# A nanobody against a VapC family toxin

The nanobody covers a mostly helical surface of a bacterial VapC toxin from a type II toxin-antitoxin system. Hydrophobic side chains from several helices meet there, bordered by polar and acidic residues. All structures and binding effects here are predictions from computer-built interfaces, not measurements.

Target sequence: MKDRVLIDTDIVLLIQRGNVIATNYALDYIATFDRLSFTELTWYEIVRGYRISGVYQQLDTFESFCQNCDILSLDRKSLDCAANIYADLRKCGELIGEVDILIAGIAIANGMGVATGNVKHFARINGLHVENWAL

Starting nanobody: QVQLVESGGGLVQAGGSLRLSCAASGFTFPPLVIWWYRQAPGKEREWVAAISVVFGLIWYADSVKGRFTISRDNAKNTVYLQMNSLKPEDTAVYYCNVVTKSPRRTLESYWGQGTQVTVSA

Structure prediction before any mutation:
Amino acid sequence: MKDRVLIDTDIVLLIQRGNVIATNYALDYIATFDRLSFTELTWYEIVRGYRISGVYQQLDTFESFCQNCDILSLDRKSLDCAANIYADLRKCGELIGEVDILIAGIAIANGMGVATGNVKHFARINGLHVENWAL
Amino acid sequence: QVQLVESGGGLVQAGGSLRLSCAASGFTFPPLVIWWYRQAPGKEREWVAAISVVFGLIWYADSVKGRFTISRDNAKNTVYLQMNSLKPEDTAVYYCNVVTKSPRRTLESYWGQGTQVTVSA
């Protein structure tokens, strides 16, 4: 049985560019679950990058993509999960980037895993299902 | 039964234009992605353009950006590839490929028989 996942920023960018591997994983996911999911943090990261480069066509394209996705919010329940992840990782000396911890918190709060090309970071988080959609 | 029929290929001089069509019928589920691929003699099949219906995206391979335009007519269930500024390197059999859901919630992929495009110097 296939798991529900959030896709992180690197996977969204691969899909934007038509990367065959990431696109095939995304299509297979949509066949089962109908829609992709990612976070407002990923939205923010991509939009700020496009605003730096000033490429309005890429912003319009990304908005079209977003209309077909579920974009999950960073709420109190997600922050509580993220705080637990932070504490666990700090106690083990395995701390990862703050955005990755927040994304993982949103995933756990929603009963979801994470699809990423950066498996090593998310694999440090106990109880989180991680898939590699870049390979 | 699912059918994909390509048309619009032919012989054209370099710098010319062709418009390929892919007529689709018999699908139970709407398409997720519609690809145009091509295969030149002795080479592997390569994608050149796609409409991702499910993502709201259009993709082009670098080799065709600015010269090819993919479009779709939902009323006719037909996808088009407008090919401008054609080069001898564009000579190939062009195929459409439709990716869709199955009733088992998996992917299914369908190919047309292809249409020949020949670009003379």
């Amino acid at each position: 049985m296939k798991d529900r996942v959030l896709i992180d920023t690197d996977i969204v960018l691969l899909i934007q560019r038509g990367n065959v591997i990431a696109t095939n994983y995304a299509l297979d996911y949509i066949a089962t679950f109908d829609r992709l999911s990612f976070t407002e943090l990923t939205w923010y990261e991509i939009v700020r990058g496009y605003r730096i480069s000033g490429v309005y066509q890429q912003l319009d394209t990304f908005e079209s993509f977003c209309q077909n996705c579920d974009i999950l919010s960073l709420d109190r329940k997600s922050l509580d999960c993220a705080a637990n992840i932070y504490a666990d990782l700090r106690k083990c000396g395995e701390l990862i980037g703050e955005v990755d911890i927040l994304i993982a918190g949103i995933a756990i709060a929603n009963g979801m895993g994470v699809a990423t090309g950066n498996v090593k970071h998310f694999a440090r988080i106990n109880g989180l299902h991680v898939e590699n959609w870049a390979l | 039964q699912v059918q994909l029929v390509e048309s619009g290929g032919g012989l054209v001089q370099a710098g010319g234009s062709l418009r390929l069509s892919c007529a689709a019928s018999g699908f139970t589920f709407p398409p997720l992605v519609i690809w145009w691929y091509r295969q030149a003699p002795g080479k592997e099949r390569e994608w050149v353009a796609a409409i991702s219906v499910v993502f709201g995206l259009i993709w082009y391979a670098d080799s065709v950006k600015g010269r090819f335009t993919i479009s779709r007519d939902n009323a006719k269930n037909t996808v088009y590839l407008q090919m401008n500024s054609l080069k001898p390197e564009d000579t190939a059999v062009y195929y459409c490929n439709v990716v869709t859901k199955s009733p088992r919630r998996t992917l299914e992929s369908y190919w047309g028989q292809g249409t020949q495009v020949t670009v003379s110097a």

Residues are numbered sequentially along each chain, not by an antibody scheme. Every mutation is in the nanobody, and each candidate is built on and compared with the running best, initially the starting design.

## 1. L57H

With L57H in CDR2, the modelled interface deteriorates sharply. Leucine lies against target I15, Q16, T61 and F65. Histidine hydrogen-bonds to the Q16 backbone but keeps only T61 among its packing partners. The new bond apparently cannot replace hydrophobic contact with I15 and F65.

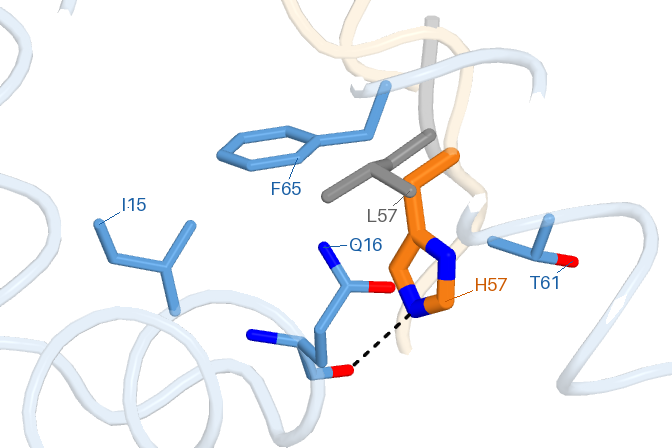
L57H beside target I15, Q16, T61 and F65, with the old side chain gray, the new one orange and target residues blue. Dashes in these pictures mark polar contacts in a single prediction; a bond that most other predictions lack is treated as absent in the text.

## 2. G56I and K101N

Pairing G56I in CDR2 with K101N in CDR3 leaves the prediction essentially level. Isoleucine rests on target S64, which glycine only grazes. Asparagine gives up lysine's I30 contact and D34 salt bridge, but hydrogen-bonds to the target's A31 backbone. Gains and losses may cancel, and neither mutation is kept.

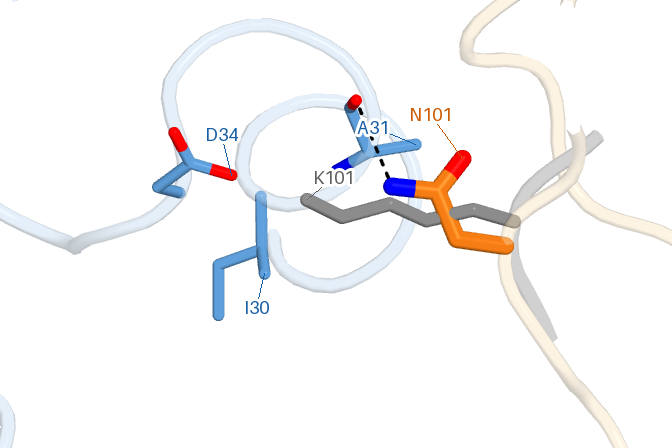
K101N with target I30, A31 and D34.

## 3. F55V

The CDR2 mutation F55V comes out behind in the prediction. Phenylalanine fills a hydrophobic pocket formed by target I15, A26, L27, I30, L36 and F65, while valine reaches only F65. It is probably too short, and new contacts elsewhere do not compensate.

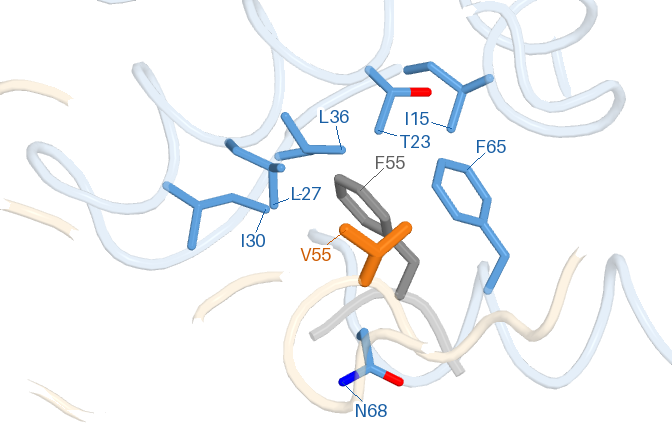
F55V among target I15, L27, I30, L36 and F65.

## 4. F55Y and L107Y

A candidate carrying F55Y and, in CDR3, L107Y is expected to be a much weaker binder. No reliable placement emerges to replace the old pocket contacts or those of L107 with target L27, D28 and A31. Burying a hydroxyl at 55 could be costly, but the two tyrosines cannot be judged separately.

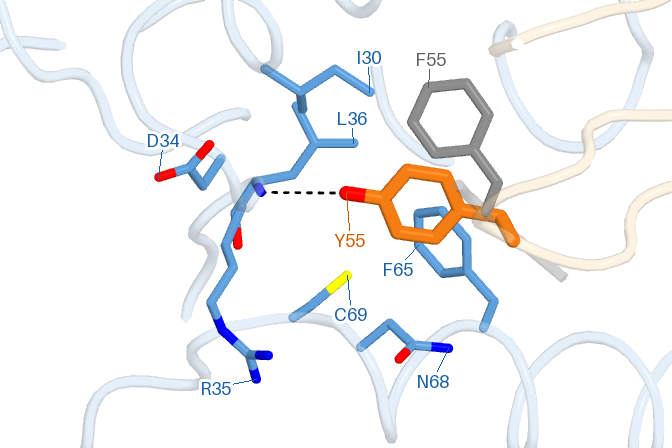
F55Y near target I30, L36, F65 and N68.

## 5. F55D

F55D falls far behind in the prediction. The nanobody sits differently, with aspartate outside the pocket and just brushing target R17. This fits the high cost of burying a charge among hydrophobic side chains.

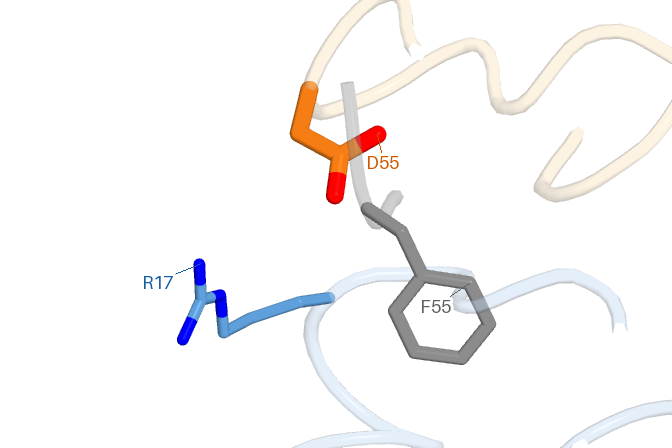
F55D near target R17, with the old binder laid onto the new pose.

## 6. F55N and L107R

The modelled interface deteriorates badly under F55N and L107R together. Asparagine retains only target F65 from the pocket. Arginine loses A31 but forms a salt bridge with target D28 and a hydrogen bond to N24. The vacated pocket plausibly outweighs these polar gains, though neither mutation is isolated.

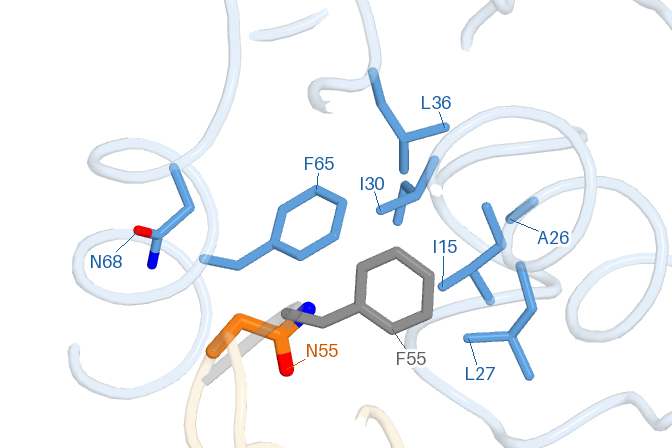
F55N among target I15, L27, I30, L36 and F65.

## 7. F55L

F55L comes out ahead in the prediction. Leucine keeps target L27, I30, L36 and F65 while releasing I15 and A26, and the backbone of nanobody G56 gains a hydrogen bond to target S64. Nanobody L57 and W59 lose some contacts. Leucine may seat the loop more comfortably while still reaching deeper than valine. This becomes the running best.

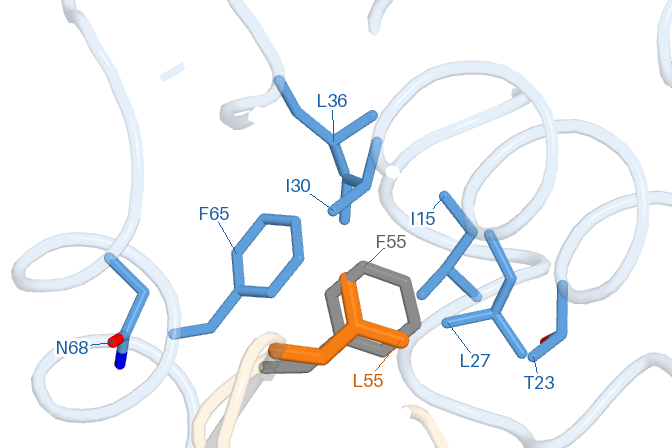
F55L among target I15, L27, I30, L36 and F65.

## 8. L57W

L57W is expected to give a far weaker binder. Tryptophan adds target Q16 and T61 to leucine's I15 and F65. However, nanobody L55 loses target L36, and the G56 bond to S64 disappears. The bulky ring seems to displace its neighbours, so wider contact need not mean better fit.

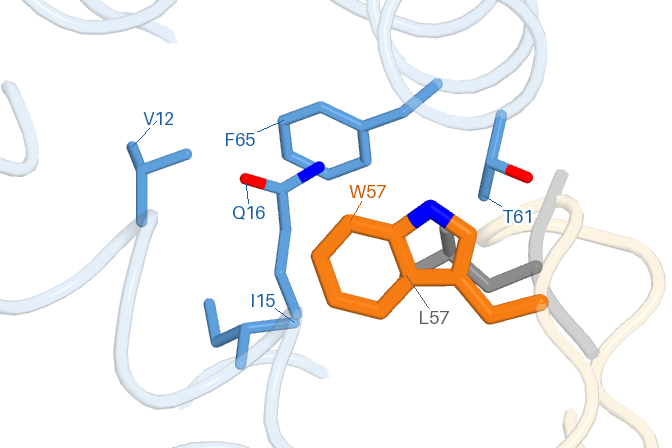
L57W beside target I15, Q16, T61 and F65.

## 9. L107D

After L107D, the modelled interface deteriorates severely. Leucine lies along target L27 and D28, whereas the aspartate variant finds no dependable binding position. Lost hydrophobic contact and repulsion from D28 are both plausible causes.

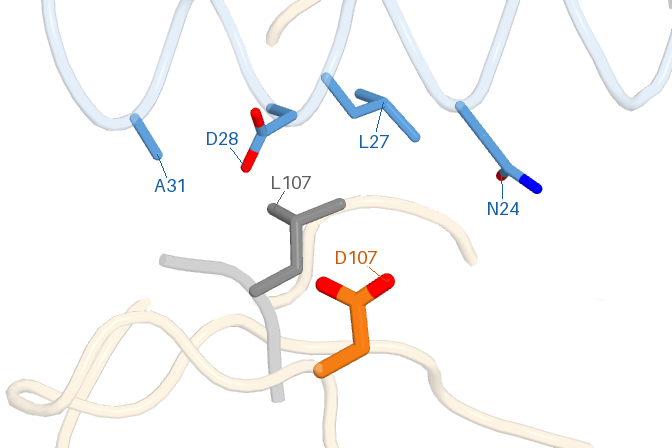
L107D near target N24, L27, D28 and A31.

## 10. L32S and L57I

Combining L32S in CDR1 with L57I puts the candidate far behind in the prediction. Serine all but loses leucine's contact with target L27. Isoleucine keeps F65 but trades I15 for T61, and nanobody L55 loses target L36. Either the smaller residue at 32 or the altered branching at 57 could be responsible.

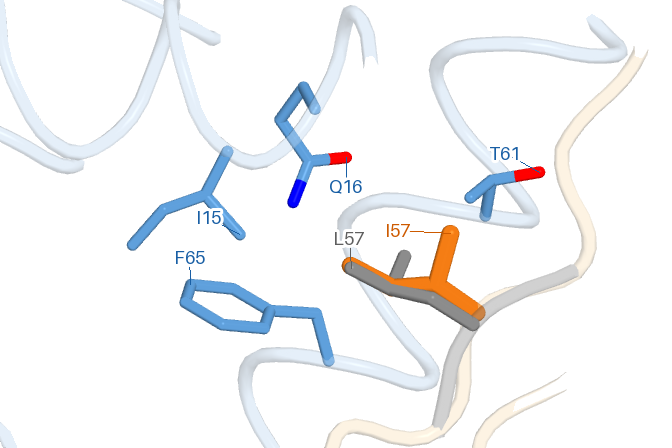
L57I beside target I15, Q16, T61 and F65.

## 11. G56Y and L107F

G56Y with L107F yields a much weaker expected binder. Tyrosine lies against target S64 and N68, but glycine's backbone bond to S64 is gone. Phenylalanine keeps target D28 and loses L27. Either ring may fit poorly, and the pair does not reveal which.

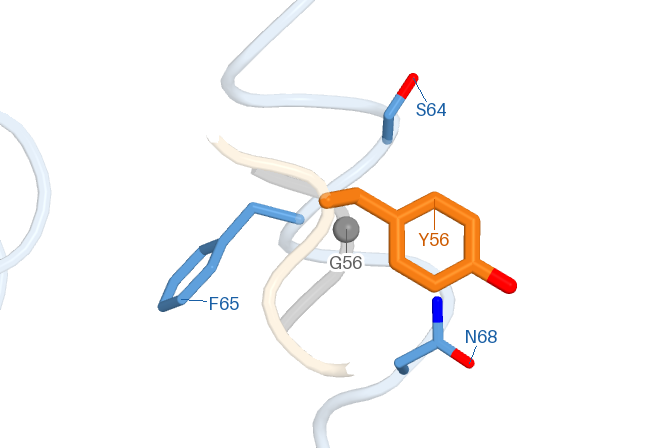
G56Y with target S64, F65 and N68.

## 12. L55T

The modelled interface deteriorates drastically with L55T. Leucine's contacts with target L27, I30, L36 and F65 give way to an uncertain placement of the nanobody. Threonine is short like valine and also polar, probably a double disadvantage in this pocket.

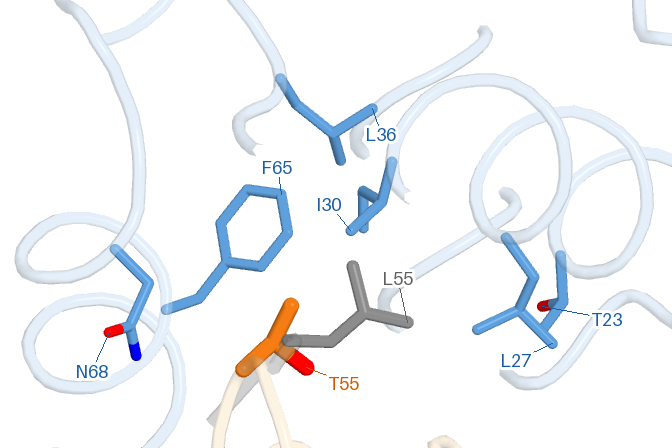
L55T near target L27, I30, L36 and F65.

## 13. L55Q

L55Q also trails by a wide margin in the prediction. Glutamine reaches target I30 and F65 but loses L27 and L36, and nanobody G56 no longer bonds to S64. Length alone seems insufficient, since the amide brings polarity into hydrophobic surroundings.

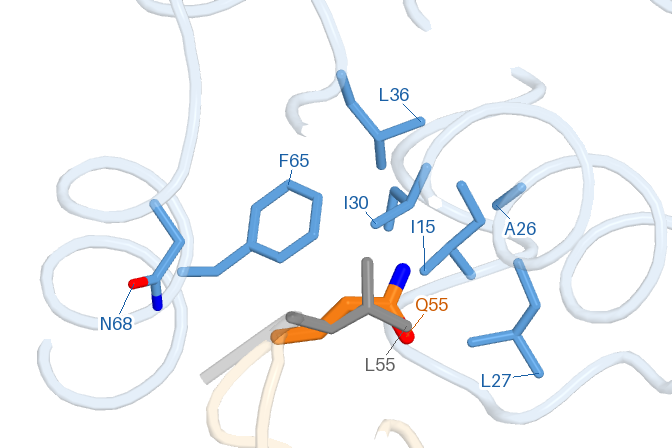
L55Q among target L27, I30, L36 and F65.

## 14. S52T

S52T in CDR2 is expected to be a weaker binder. Serine only skims target L27, and threonine makes no lasting target contact. Nanobody L55 loses L27, suggesting that the added methyl group acts indirectly by shifting the loop.

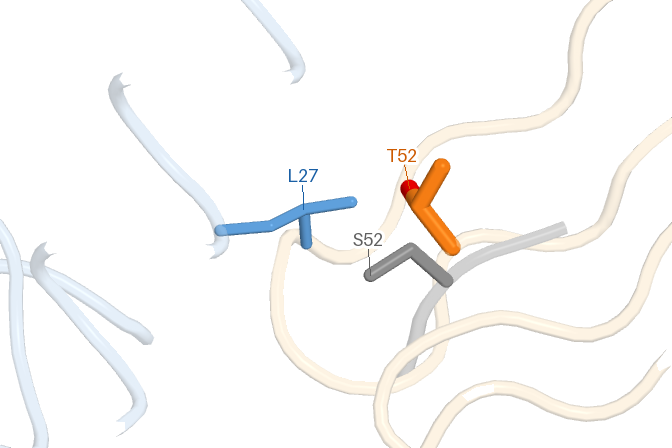
S52T near target L27.

## 15. V99E

With V99E in CDR3, the modelled interface improves. Valine has no consistent target contact, and glutamate only brushes target N24 and L27, so direct contacts explain little. Elsewhere, nanobody L32 gains target A31, W35 gains T23, and the L107 backbone hydrogen-bonds to D28. The benefit may come from repositioned loops. V99E joins F55L in the running best.

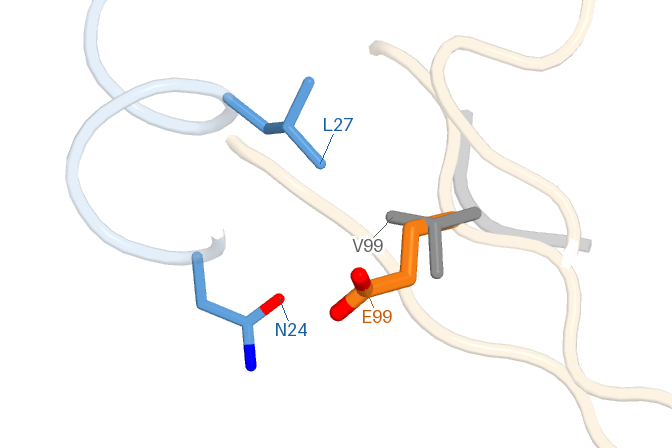
V99E near target N24 and L27.

## 16. L32Y and G56K

L32Y and G56K together are expected to make a stronger binder. Tyrosine adds target I30 to leucine's L27 and A31, although nanobody L55 loses I30. Lysine gives up the backbone bond to target S64, but lies against that residue and hydrogen-bonds to Q67. The backbone of nanobody V54 also bonds to target N68. A broad ring plausibly suits the hydrophobic helix face, and a flexible amine the polar rim. Credit belongs to the pair, and both are kept.

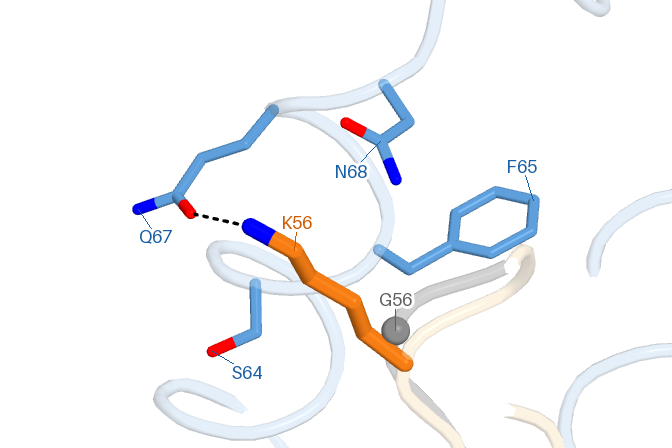
G56K with target S64, F65, Q67 and N68.

## The final design

The best design carries L32Y, F55L, G56K and V99E. It comes out far ahead of the start in the prediction, with a confidently modelled interface.

Final nanobody: QVQLVESGGGLVQAGGSLRLSCAASGFTFPPYVIWWYRQAPGKEREWVAAISVVLKLIWYADSVKGRFTISRDNAKNTVYLQMNSLKPEDTAVYYCNVETKSPRRTLESYWGQGTQVTVSA

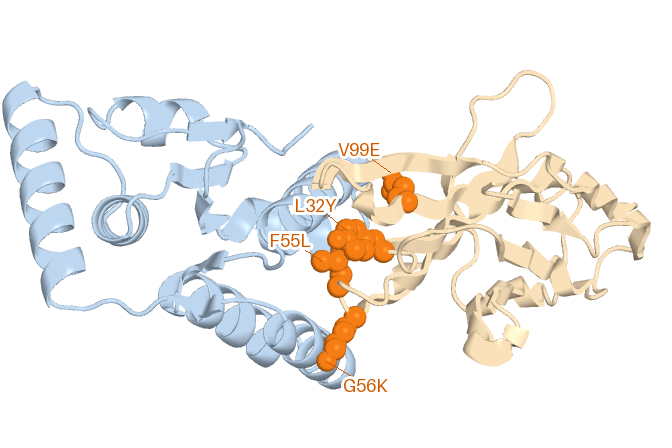
The final complex, with the target pale blue, the binder pale orange and side chains that differ from the start as orange spheres.

## What the target wants from a binder

The predictions favor a hydrophobic centre supplied by CDR2. Nanobody position 55, facing target L27 and F65, does best with leucine and next best with phenylalanine. Every candidate with a shorter, polar or charged residue there falls behind. Position 57 favors leucine against target I15 and F65, over both histidine and tryptophan.

Along the target helix bearing L27, the predictions favor leucine at nanobody 107 and disfavor aspartate, which would sit near target D28. Other replacements at 107 lose only in combinations, so their individual effects are unknown. Tyrosine at 32, covering target L27, I30 and A31, is favored together with lysine at 56, which reaches Q67.

Polar contacts ring this centre in the final model. Nanobody W59 bonds to the backbone of target I15 and Q16, and R105 forms a salt bridge with target D34, though neither position is varied. Residues with little direct contact also matter, with glutamate preferred over valine at 99 and serine over threonine at 52. Overall, the predictions favor keeping polar groups at the rim and avoiding extra bulk that unsettles the hydrophobic fit of CDR2.